Biochemist: The target is the DUF3768 domain-containing protein from Pseudomonadota, and its sequence, possibly one domain of the whole protein, is: MDTKTIRIRSLNDELRQNLAGGVAVMTPGIAAPGEEAVARIVKTIAVFDDFCNANDPHEEHDFGSFEAEGHTIFFKIDLYKKPNVKDANGEPVVTRGLTIMLANEY
The starting binder is a nanobody, numbered like the target by simple position along the chain: QVQLVESGGGLVRTGGSLRLSCAASGSSSRLFVVKWYRQAPGLQREWIATIFSDGFQRYASSVEGRFTGSRENEETVYLYLNNLEPEDTAVYYCEVLYFPPFSYYWGQGTQVTVSS

In silico complex, binder last:
């Protein structure tokens, strides 16, 4: 595994485990059961360790799936451009985003 | 409209302790997840702690064992800073995730200064 992949995995793991270095968002299907269910889902994502070659072929830890709250739940980490925010070079600022969704919302 | 206020910073000697507070003001608000960051002059902002709504907590290795989070109630979270060192000098920020809607809010920070 090369240095770039180690770096990407580390940033994705930080966001997933600690909600750090990025933002987390959820779909309506995730939010609907209420705060306690969402808290269990978020914790399950934080401790998720079921990455394997079949579901994580690039070893970046940027996608996962699990059963919780009576549903199949996906999480996915992507880079997003922040609207109307620019860095010192005039380029769009990029943020890492964790999206939590039901499989049927994918 | 929710506003976050960090407080509890100050000047303390090496080995001292402080209690930081992250509190919502303006309306009845529930702190779903509270994240603590710090930023020393000339450095990038560093994540240091996440306190989940169910009491589960995560810490950066640089502060683990010295800093402890505690949820006072649905509107206030504390961060206890123990055995402070000069390297802990920074502005400390809380970032809060509310539910619902799934929204982020930040405070303006509280200064912690640790003298040798």
């Amino acid at each position: 595994m090369d240095t770039k992949t180690i770096r990407i995995r580390s940033l994705n793991d930080e966001l997933r485990q600690n909600l750090a270095g990025g933002v987390a968002v959820m779909t309506p299907g995730i939010a609907a059961p209420g705060e306690e269910a969402v808290a269990r889902i978020v914790k399950t994502i934080a401790v998720f360790d079921d990455f394997c070659n079949a579901n994580d072929p690039h070893e970046e830890h940027d996608f996962g799936s699990f059963e919780a709250e009576g549903h199949t739940i996906f999480f996915k980490i992507d880079l997003y451009k922040k609207p109307n925010v620019k860095d010192a070079n005039g380029e769009p600022v990029v943020t890492r985003g964790l999206t939590i969704m039901l499989a049927n919302e994918y | 409209q929710v506003q976050l206020v960090e407080s509890g910073g100050g000047l303390v000697r090496t080995g001292g302790s402080l209690r930081l507070s992250c509190a919502a003001s303006g309306s009845s608000s529930r702190l779903f997840v509270v994240k603590w960051y710090r930023q020393a002059p000339g450095l990038q902002r560093e994540w240091i702690a996440t306190i989940f709504s169910d009491g589960f907590q995560r810490y950066a290795s640089s502060v683990e064992g010295r800093f402890t989070g505690s949820r006072e109630n649905e509107e206030t979270v504390y961060l206890y800073l123990n055995n402070l060192e000069p390297e802990d000098t920074a502005v400390y920020y809380c970032e809060v995730l509310y539910f619902p809607p799934f929204s982020y809010y930040w405070g303006q920070g509280t200064q912690v200064t640790v003298s040798s």
All the structures here are models, and every effect on binding is a computed estimate rather than a laboratory measurement. Take S53M + R58Y first. Both residues are in CDR2 of the nanobody. Ser53 makes only slight contact with target Ala39, while Arg58 hydrogen-bonds to target Gln17 and Asn18. What happens in the mutant?

Structural biologist: A large predicted loss, so the parent sequence stays as it is. The model does not place either new side chain reliably, so there are no new contacts to interpret. Tyr58 lacks arginine's charged, strongly polar end, which may suit the polar Gln17 and Asn18 less well, but the two mutations are not separated.

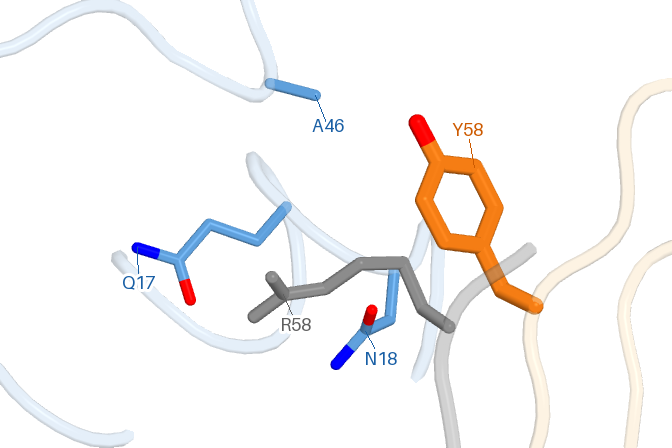
Close-up of the R58Y mutation near target residues Gln17, Asn18 and Ala46, with the old side chain in gray, the new one in orange and the target in blue. These views use one predicted model apiece and draw its polar contacts as dashes; a bond that most other predictions lack is treated as absent in the text.

Biochemist: Now R30K + Y104F. Arg30, in CDR1, forms a salt bridge with Glu35 on a target helix. Tyr104, in CDR3, rests against target Val23 and Ala24, and its side chain hydrogen-bonds to the backbone of Ala24.

Structural biologist: The mutant is predicted to impair binding, and the parent sequence is kept. Again the modelled pose is too uncertain to give new contacts. Phe104 keeps an aromatic ring but has no hydroxyl, so it cannot make the old hydrogen bond. That is a possible cost, not an established one.

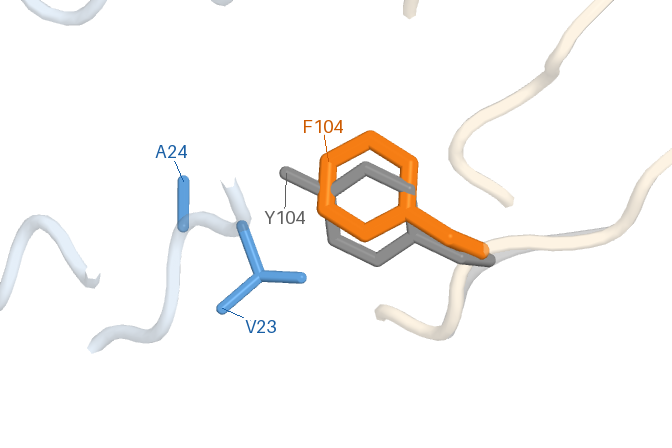
Close-up of the Y104F mutation near target residues Val23 and Ala24.

Biochemist: What if R30K is paired with Y98S instead? Arg30 has the same salt bridge with target Glu35, and Tyr98, in CDR3, has no lasting contact with the target.

Structural biologist: This mutant is predicted to improve binding, and it becomes the new parent sequence. Lys30 preserves the salt bridge, as expected when one positive charge replaces another. Ser98 still has no steady partner, and nearby Phe102 gains contact with target Val38. Which mutation brings the benefit is not resolved.

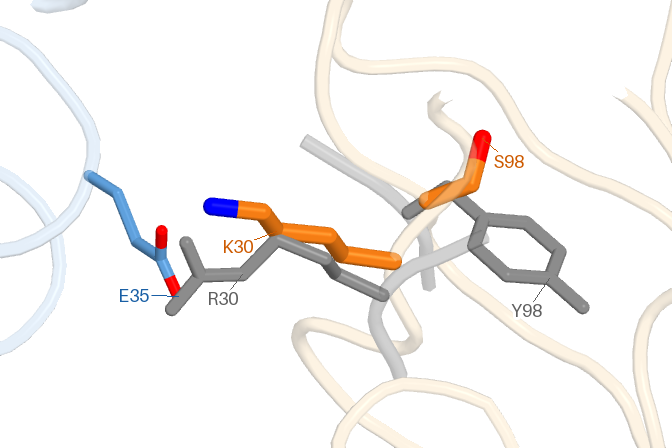
Close-up of the R30K and Y98S mutations near target residue Glu35.

Biochemist: On that parent sequence, consider V33T + Y104F. Val33, in CDR1, sits against Leu19 in a target loop. Tyr104 touches target Val23 and hydrogen-bonds to the backbone of Ala24.

Structural biologist: The mutations are predicted to destabilize the complex strongly, so the parent sequence does not change. No dependable pose emerges. Threonine is more polar than valine, which may make it a poorer neighbor for greasy Leu19, but Y104F could equally be responsible.

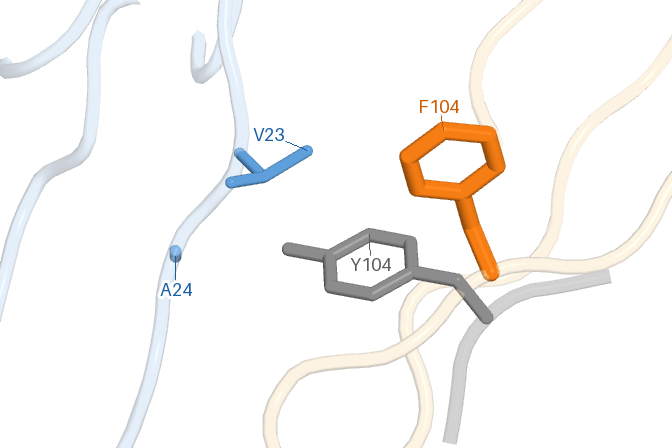
The Y104F mutation laid onto the pose of the earlier design, near target residues Val23 and Ala24.

Biochemist: And R58M + F102L? Arg58 now lies against target Asn18. Phe102, in CDR3, contacts target Met26, Ala31 and Val38.

Structural biologist: Binding is predicted to be much weaker, and the parent sequence stands. The new side chains cannot be placed with confidence. Methionine removes a charge beside polar Asn18, and leucine removes an aromatic ring from a hydrophobic patch. Either change might hurt; the pair does not say which.

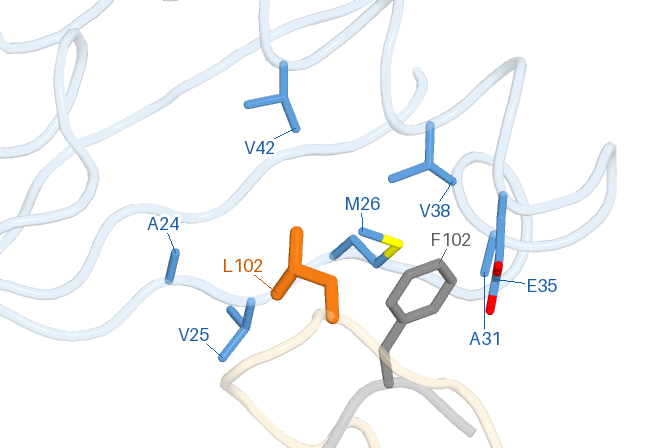
Close-up of the F102L mutation near target residues Ala24, Val25, Met26, Ala31, Glu35, Val38 and Val42.

Biochemist: Try F52S + F102V. Phe52, in CDR2, contacts target Leu19 and Val42, and Phe102 has the same three neighbors as before.

Structural biologist: Another large predicted loss, with the parent sequence retained. The mutant's pose is unreliable, but both mutations shrink a large aromatic side chain, and serine is polar as well. Lost hydrophobic contact is a reasonable inference, though not one the model shows directly.

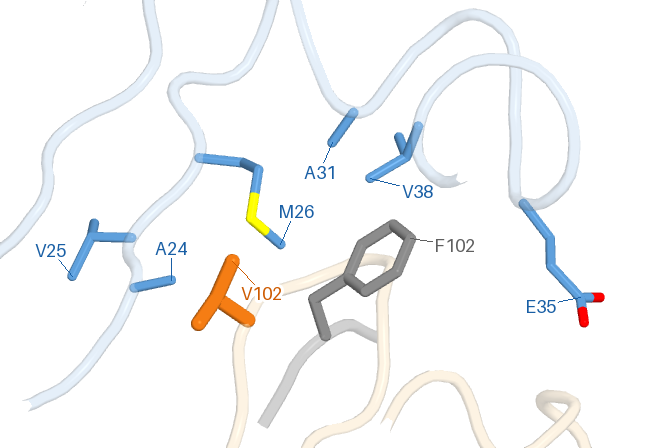
The F102V mutation laid onto the pose of the earlier design, near target residues Ala24, Val25, Met26, Ala31, Glu35 and Val38.

Biochemist: How about K30R + S98V? Lys30 holds the salt bridge with target Glu35, and Ser98 has no steady contact.

Structural biologist: The mutant is predicted to impair binding, so Lys30 and Ser98 remain in the parent sequence. Yet Arg30 still pairs with Glu35, and Val98 is as free of target contacts as Ser98 was. The contacts do not explain this result.

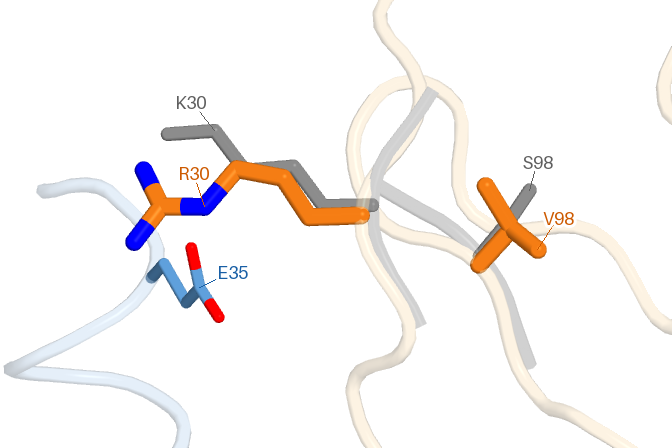
Close-up of the K30R and S98V mutations near target residue Glu35.

Biochemist: Next, F52I + Y104F. Phe52 lies against target Leu19 and Val42; Tyr104 has its contact with Val23 and its hydrogen bond to the backbone of Ala24.

Structural biologist: The complex is predicted to be far less stable, and the parent sequence is unchanged. There is no trustworthy placement for the new residues. Ile52 is hydrophobic but smaller than phenylalanine and not aromatic, so it may fill the space less well. Y104F again clouds the assignment.

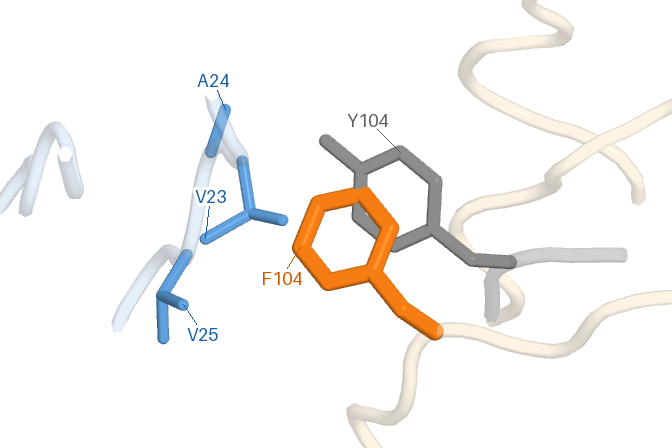
Close-up of the Y104F mutation near target residues Val23, Ala24 and Val25.

Biochemist: F52L + D54R keeps a hydrophobic residue at 52 but reverses a charge at 54. In the parent sequence, Phe52 contacts target Leu19 and Val42, while Asp54, also in CDR2, forms a salt bridge with target Lys43.

Structural biologist: A large predicted loss; the parent sequence is kept. Here the mutant's contacts can be read. Leu52 touches Ala39 and Val42 but no longer Leu19, and Arg54 has no steady contact. The likeliest reason is charge: arginine cannot pair with Lys43 and should be repelled by it.

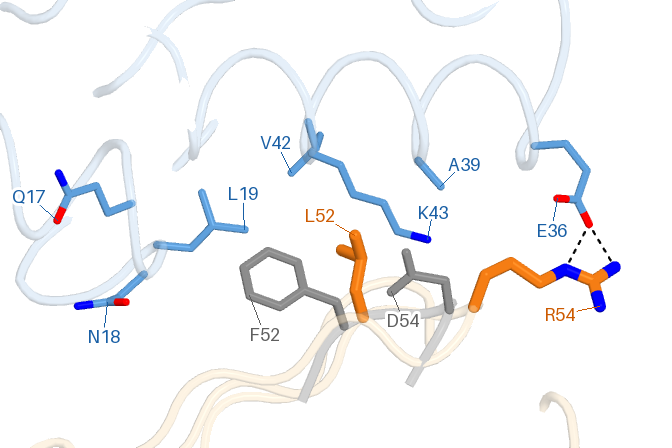
Close-up of the F52L and D54R mutations near target residues Gln17, Asn18, Leu19, Glu36, Ala39, Val42 and Lys43.

Biochemist: What does S53R + Q57T do? Ser53 only grazes target Ala39, and Gln57, also in CDR2, has no lasting contact.

Structural biologist: It gives a predicted gain, and the mutant is the new parent sequence. Arg53 forms a salt bridge with target Glu35 and lies along Ala39. Thr57 remains without a steady contact. Phe52, Phe56 and Phe99 pick up contacts with Ala46, Val47 and Met26 respectively, while Arg58 loses its contact with Asn18. The new charge pairing probably helps, although Q57T came with it.

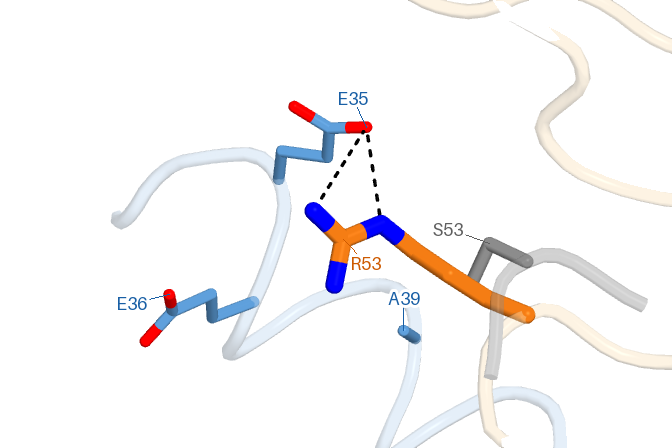
Close-up of the S53R mutation near target residues Glu35, Glu36 and Ala39.

Biochemist: Now P100E + Y104M, both in CDR3. Pro100 has no steady target contact. Tyr104 touches Val23 and hydrogen-bonds to the backbone of Ala24.

Structural biologist: The mutant is predicted to stabilize the complex and becomes the parent sequence. Met104 keeps the contact with Val23 but loses the hydrogen bond, and Glu100 reaches nothing steadily. Elsewhere, Arg58 gains contact with Gln17 and Phe52 loses Leu19. Methionine's hydrophobic side chain suits Val23, but the contacts do not fully explain the gain. They do suggest that the hydrogen bond is dispensable in this pairing.

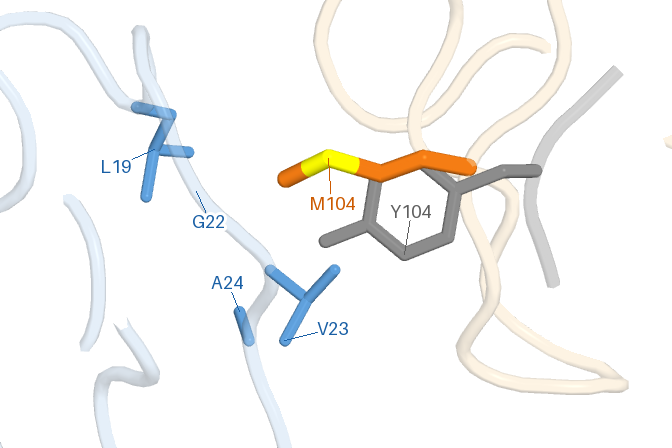
Close-up of the Y104M mutation near target residues Leu19, Gly22, Val23 and Ala24.

Biochemist: Consider K35R + F56V. The side chain of Lys35, in CDR1, hydrogen-bonds to the backbone of target Leu19 and also lies against that residue. Phe56, in CDR2, contacts target Lys43 and Val47.

Structural biologist: Binding is predicted to drop sharply, so the parent sequence stays. Arg35 keeps both interactions with Leu19 and adds a hydrogen bond to the backbone of Gly22. Val56 keeps only a trace of contact with Lys43 and loses Val47. The smaller side chain at 56 is therefore the likelier problem, though K35R is not cleared.

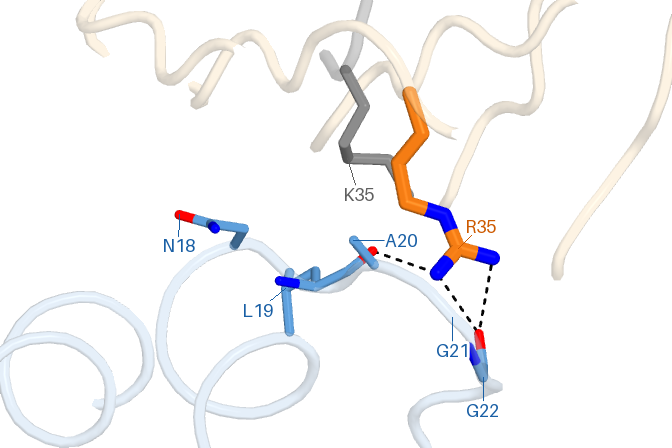
Close-up of the K35R mutation near target residues Asn18, Leu19, Ala20, Gly21 and Gly22.

Biochemist: R53H + D54Y changes two neighboring charges. Arg53 forms salt bridges with target Glu35 and Glu36 and touches Ala39; Asp54 forms a salt bridge with target Lys43.

Structural biologist: This is a large predicted loss, and the parent sequence is retained. The new pose is not reliable enough to list contacts. Tyrosine has no negative charge to offer Lys43, and histidine is a weaker, less certain source of positive charge than arginine. Weakened charge pairing is the probable cause.

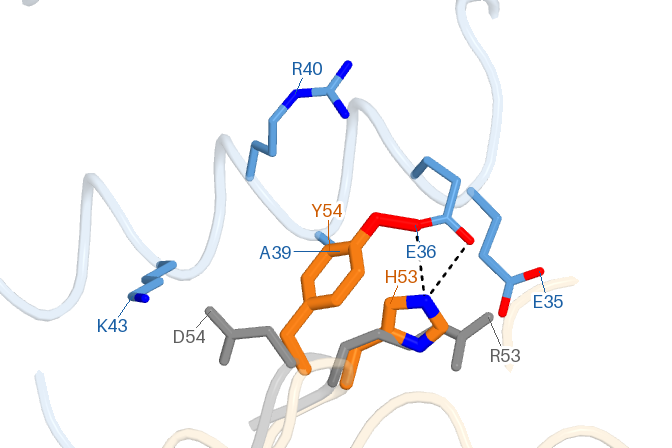
Close-up of the R53H and D54Y mutations near target residues Glu35, Glu36, Ala39, Arg40 and Lys43.

Biochemist: What about K35G + F102I? Lys35 has its contact with Leu19 and its hydrogen bond to that residue's backbone. Phe102 now covers target Ala24, Val25 and Met26.

Structural biologist: The mutant is predicted to impair binding, and the parent sequence does not change. Gly35, with no side chain, has no steady target contact. Ile102 reaches Met26 and Ala31 but not Ala24 or Val25, and Phe99 loses Met26. Lost contact at both positions fits the result, without showing which matters more.

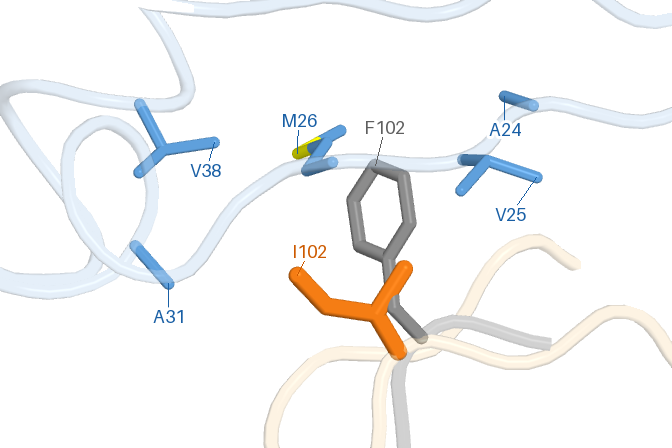
Close-up of the F102I mutation near target residues Ala24, Val25, Met26, Ala31 and Val38.

Biochemist: F99L + F102S alters two CDR3 aromatics. Phe99 contacts target Met26, Gly34, Glu35 and Val38, and Phe102 contacts Ala24, Val25 and Met26.

Structural biologist: The mutations are predicted to destabilize the complex severely; the parent sequence remains. Leu99 keeps all its neighbors except Gly34, whereas Ser102 has just a faint contact with Ala24. Phe52, Phe56 and Arg58 also lose contacts with Ala46, Val47 and Gln17. A small polar serine is a poor match for this hydrophobic strand, so F102S is the stronger suspect.

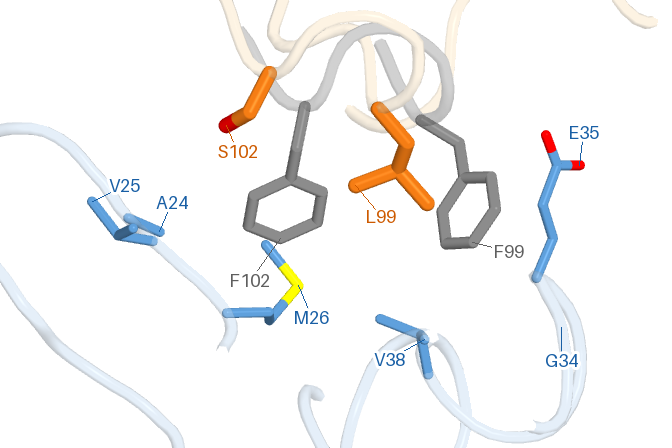
Close-up of the F99L and F102S mutations near target residues Ala24, Val25, Met26, Gly34, Glu35 and Val38.

Biochemist: And with isoleucine at both, F99I + F102I? The contacts in the parent sequence are the same.

Structural biologist: Again a large predicted loss, and the parent sequence is kept. Ile99 retains only Glu35 and Ile102 only Met26, while Met104 loses Val23. Isoleucine is hydrophobic too, so the smaller, non-aromatic shape is the likely shortcoming.

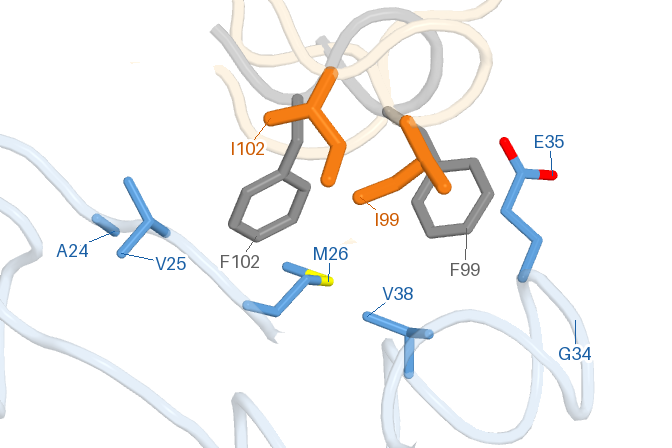
Close-up of the F99I and F102I mutations near target residues Ala24, Val25, Met26, Gly34, Glu35 and Val38.

Biochemist: Then R53A + P101T. Arg53 has its salt bridges with target Glu35 and Glu36 and its contact with Ala39. Pro101, in CDR3, has no steady contact.

Structural biologist: The mutant is predicted to bind far less well, so the parent sequence stands. Ala53 loses both salt bridges and keeps only a light touch on Ala39. Thr101 contacts nothing steadily, and Phe52 regains Leu19. Loss of arginine's charge is the most plausible reason, although P101T is not tested alone.

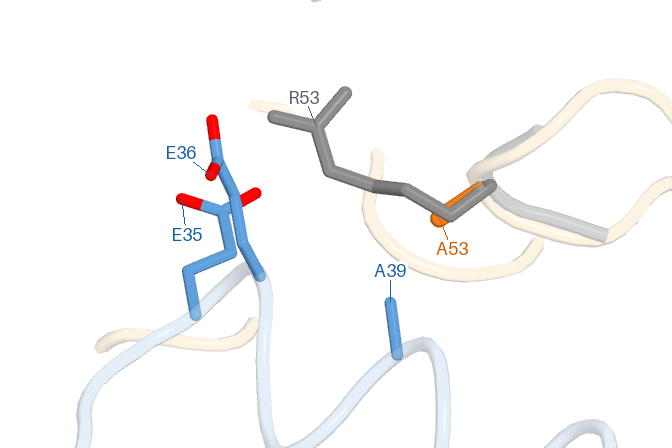
Close-up of the R53A mutation near target residues Glu35, Glu36 and Ala39.

Biochemist: Which sequence is the overall best?

Structural biologist: The one carrying R30K + Y98S + S53R + Q57T + P100E + Y104M, with a large predicted gain over the starting nanobody. Its sequence is: QVQLVESGGGLVRTGGSLRLSCAASGSSSKLFVVKWYRQAPGLQREWIATIFRDGFTRYASSVEGRFTGSRENEETVYLYLNNLEPEDTAVYYCEVLSFEPFSMYWGQGTQVTVSS

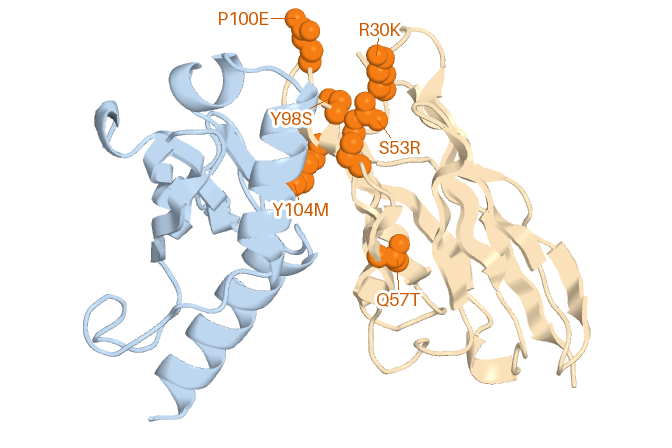
The whole final complex, with the target in pale blue, the nanobody in pale orange and the side chains that differ from the start as orange spheres.

Biochemist: So what does this target want from a binder?

Structural biologist: The predictions favor large aromatics against its hydrophobic surface. Phe99 and Phe102 cover Met26 and its surroundings, while Phe52 and Phe56 meet the helix around Val42, Lys43 and Val47. Every smaller replacement tried at these four positions belongs to a losing mutant, though always alongside another mutation.

Charge should complement the target. Position 53 favors arginine, facing Glu35 and Glu36; methionine, histidine and alanine all appear in losing mutants. Position 54 favors aspartate, facing Lys43, and arginine there is best avoided.

Around Gln17, Asn18 and Leu19, the predictions favor keeping Arg58, Lys35 and Val33, with the same doubt about paired mutations. Position 104 accepts methionine beside Val23, while phenylalanine appears only in losing mutants, for reasons the contacts leave open. Lys30 and Ser98 do well together, but their separate effects are unknown, and Lys30's salt bridge is absent from the final modelled interface. Phe32, Trp47 and Thr50 also touch the target, but no mutation tests them.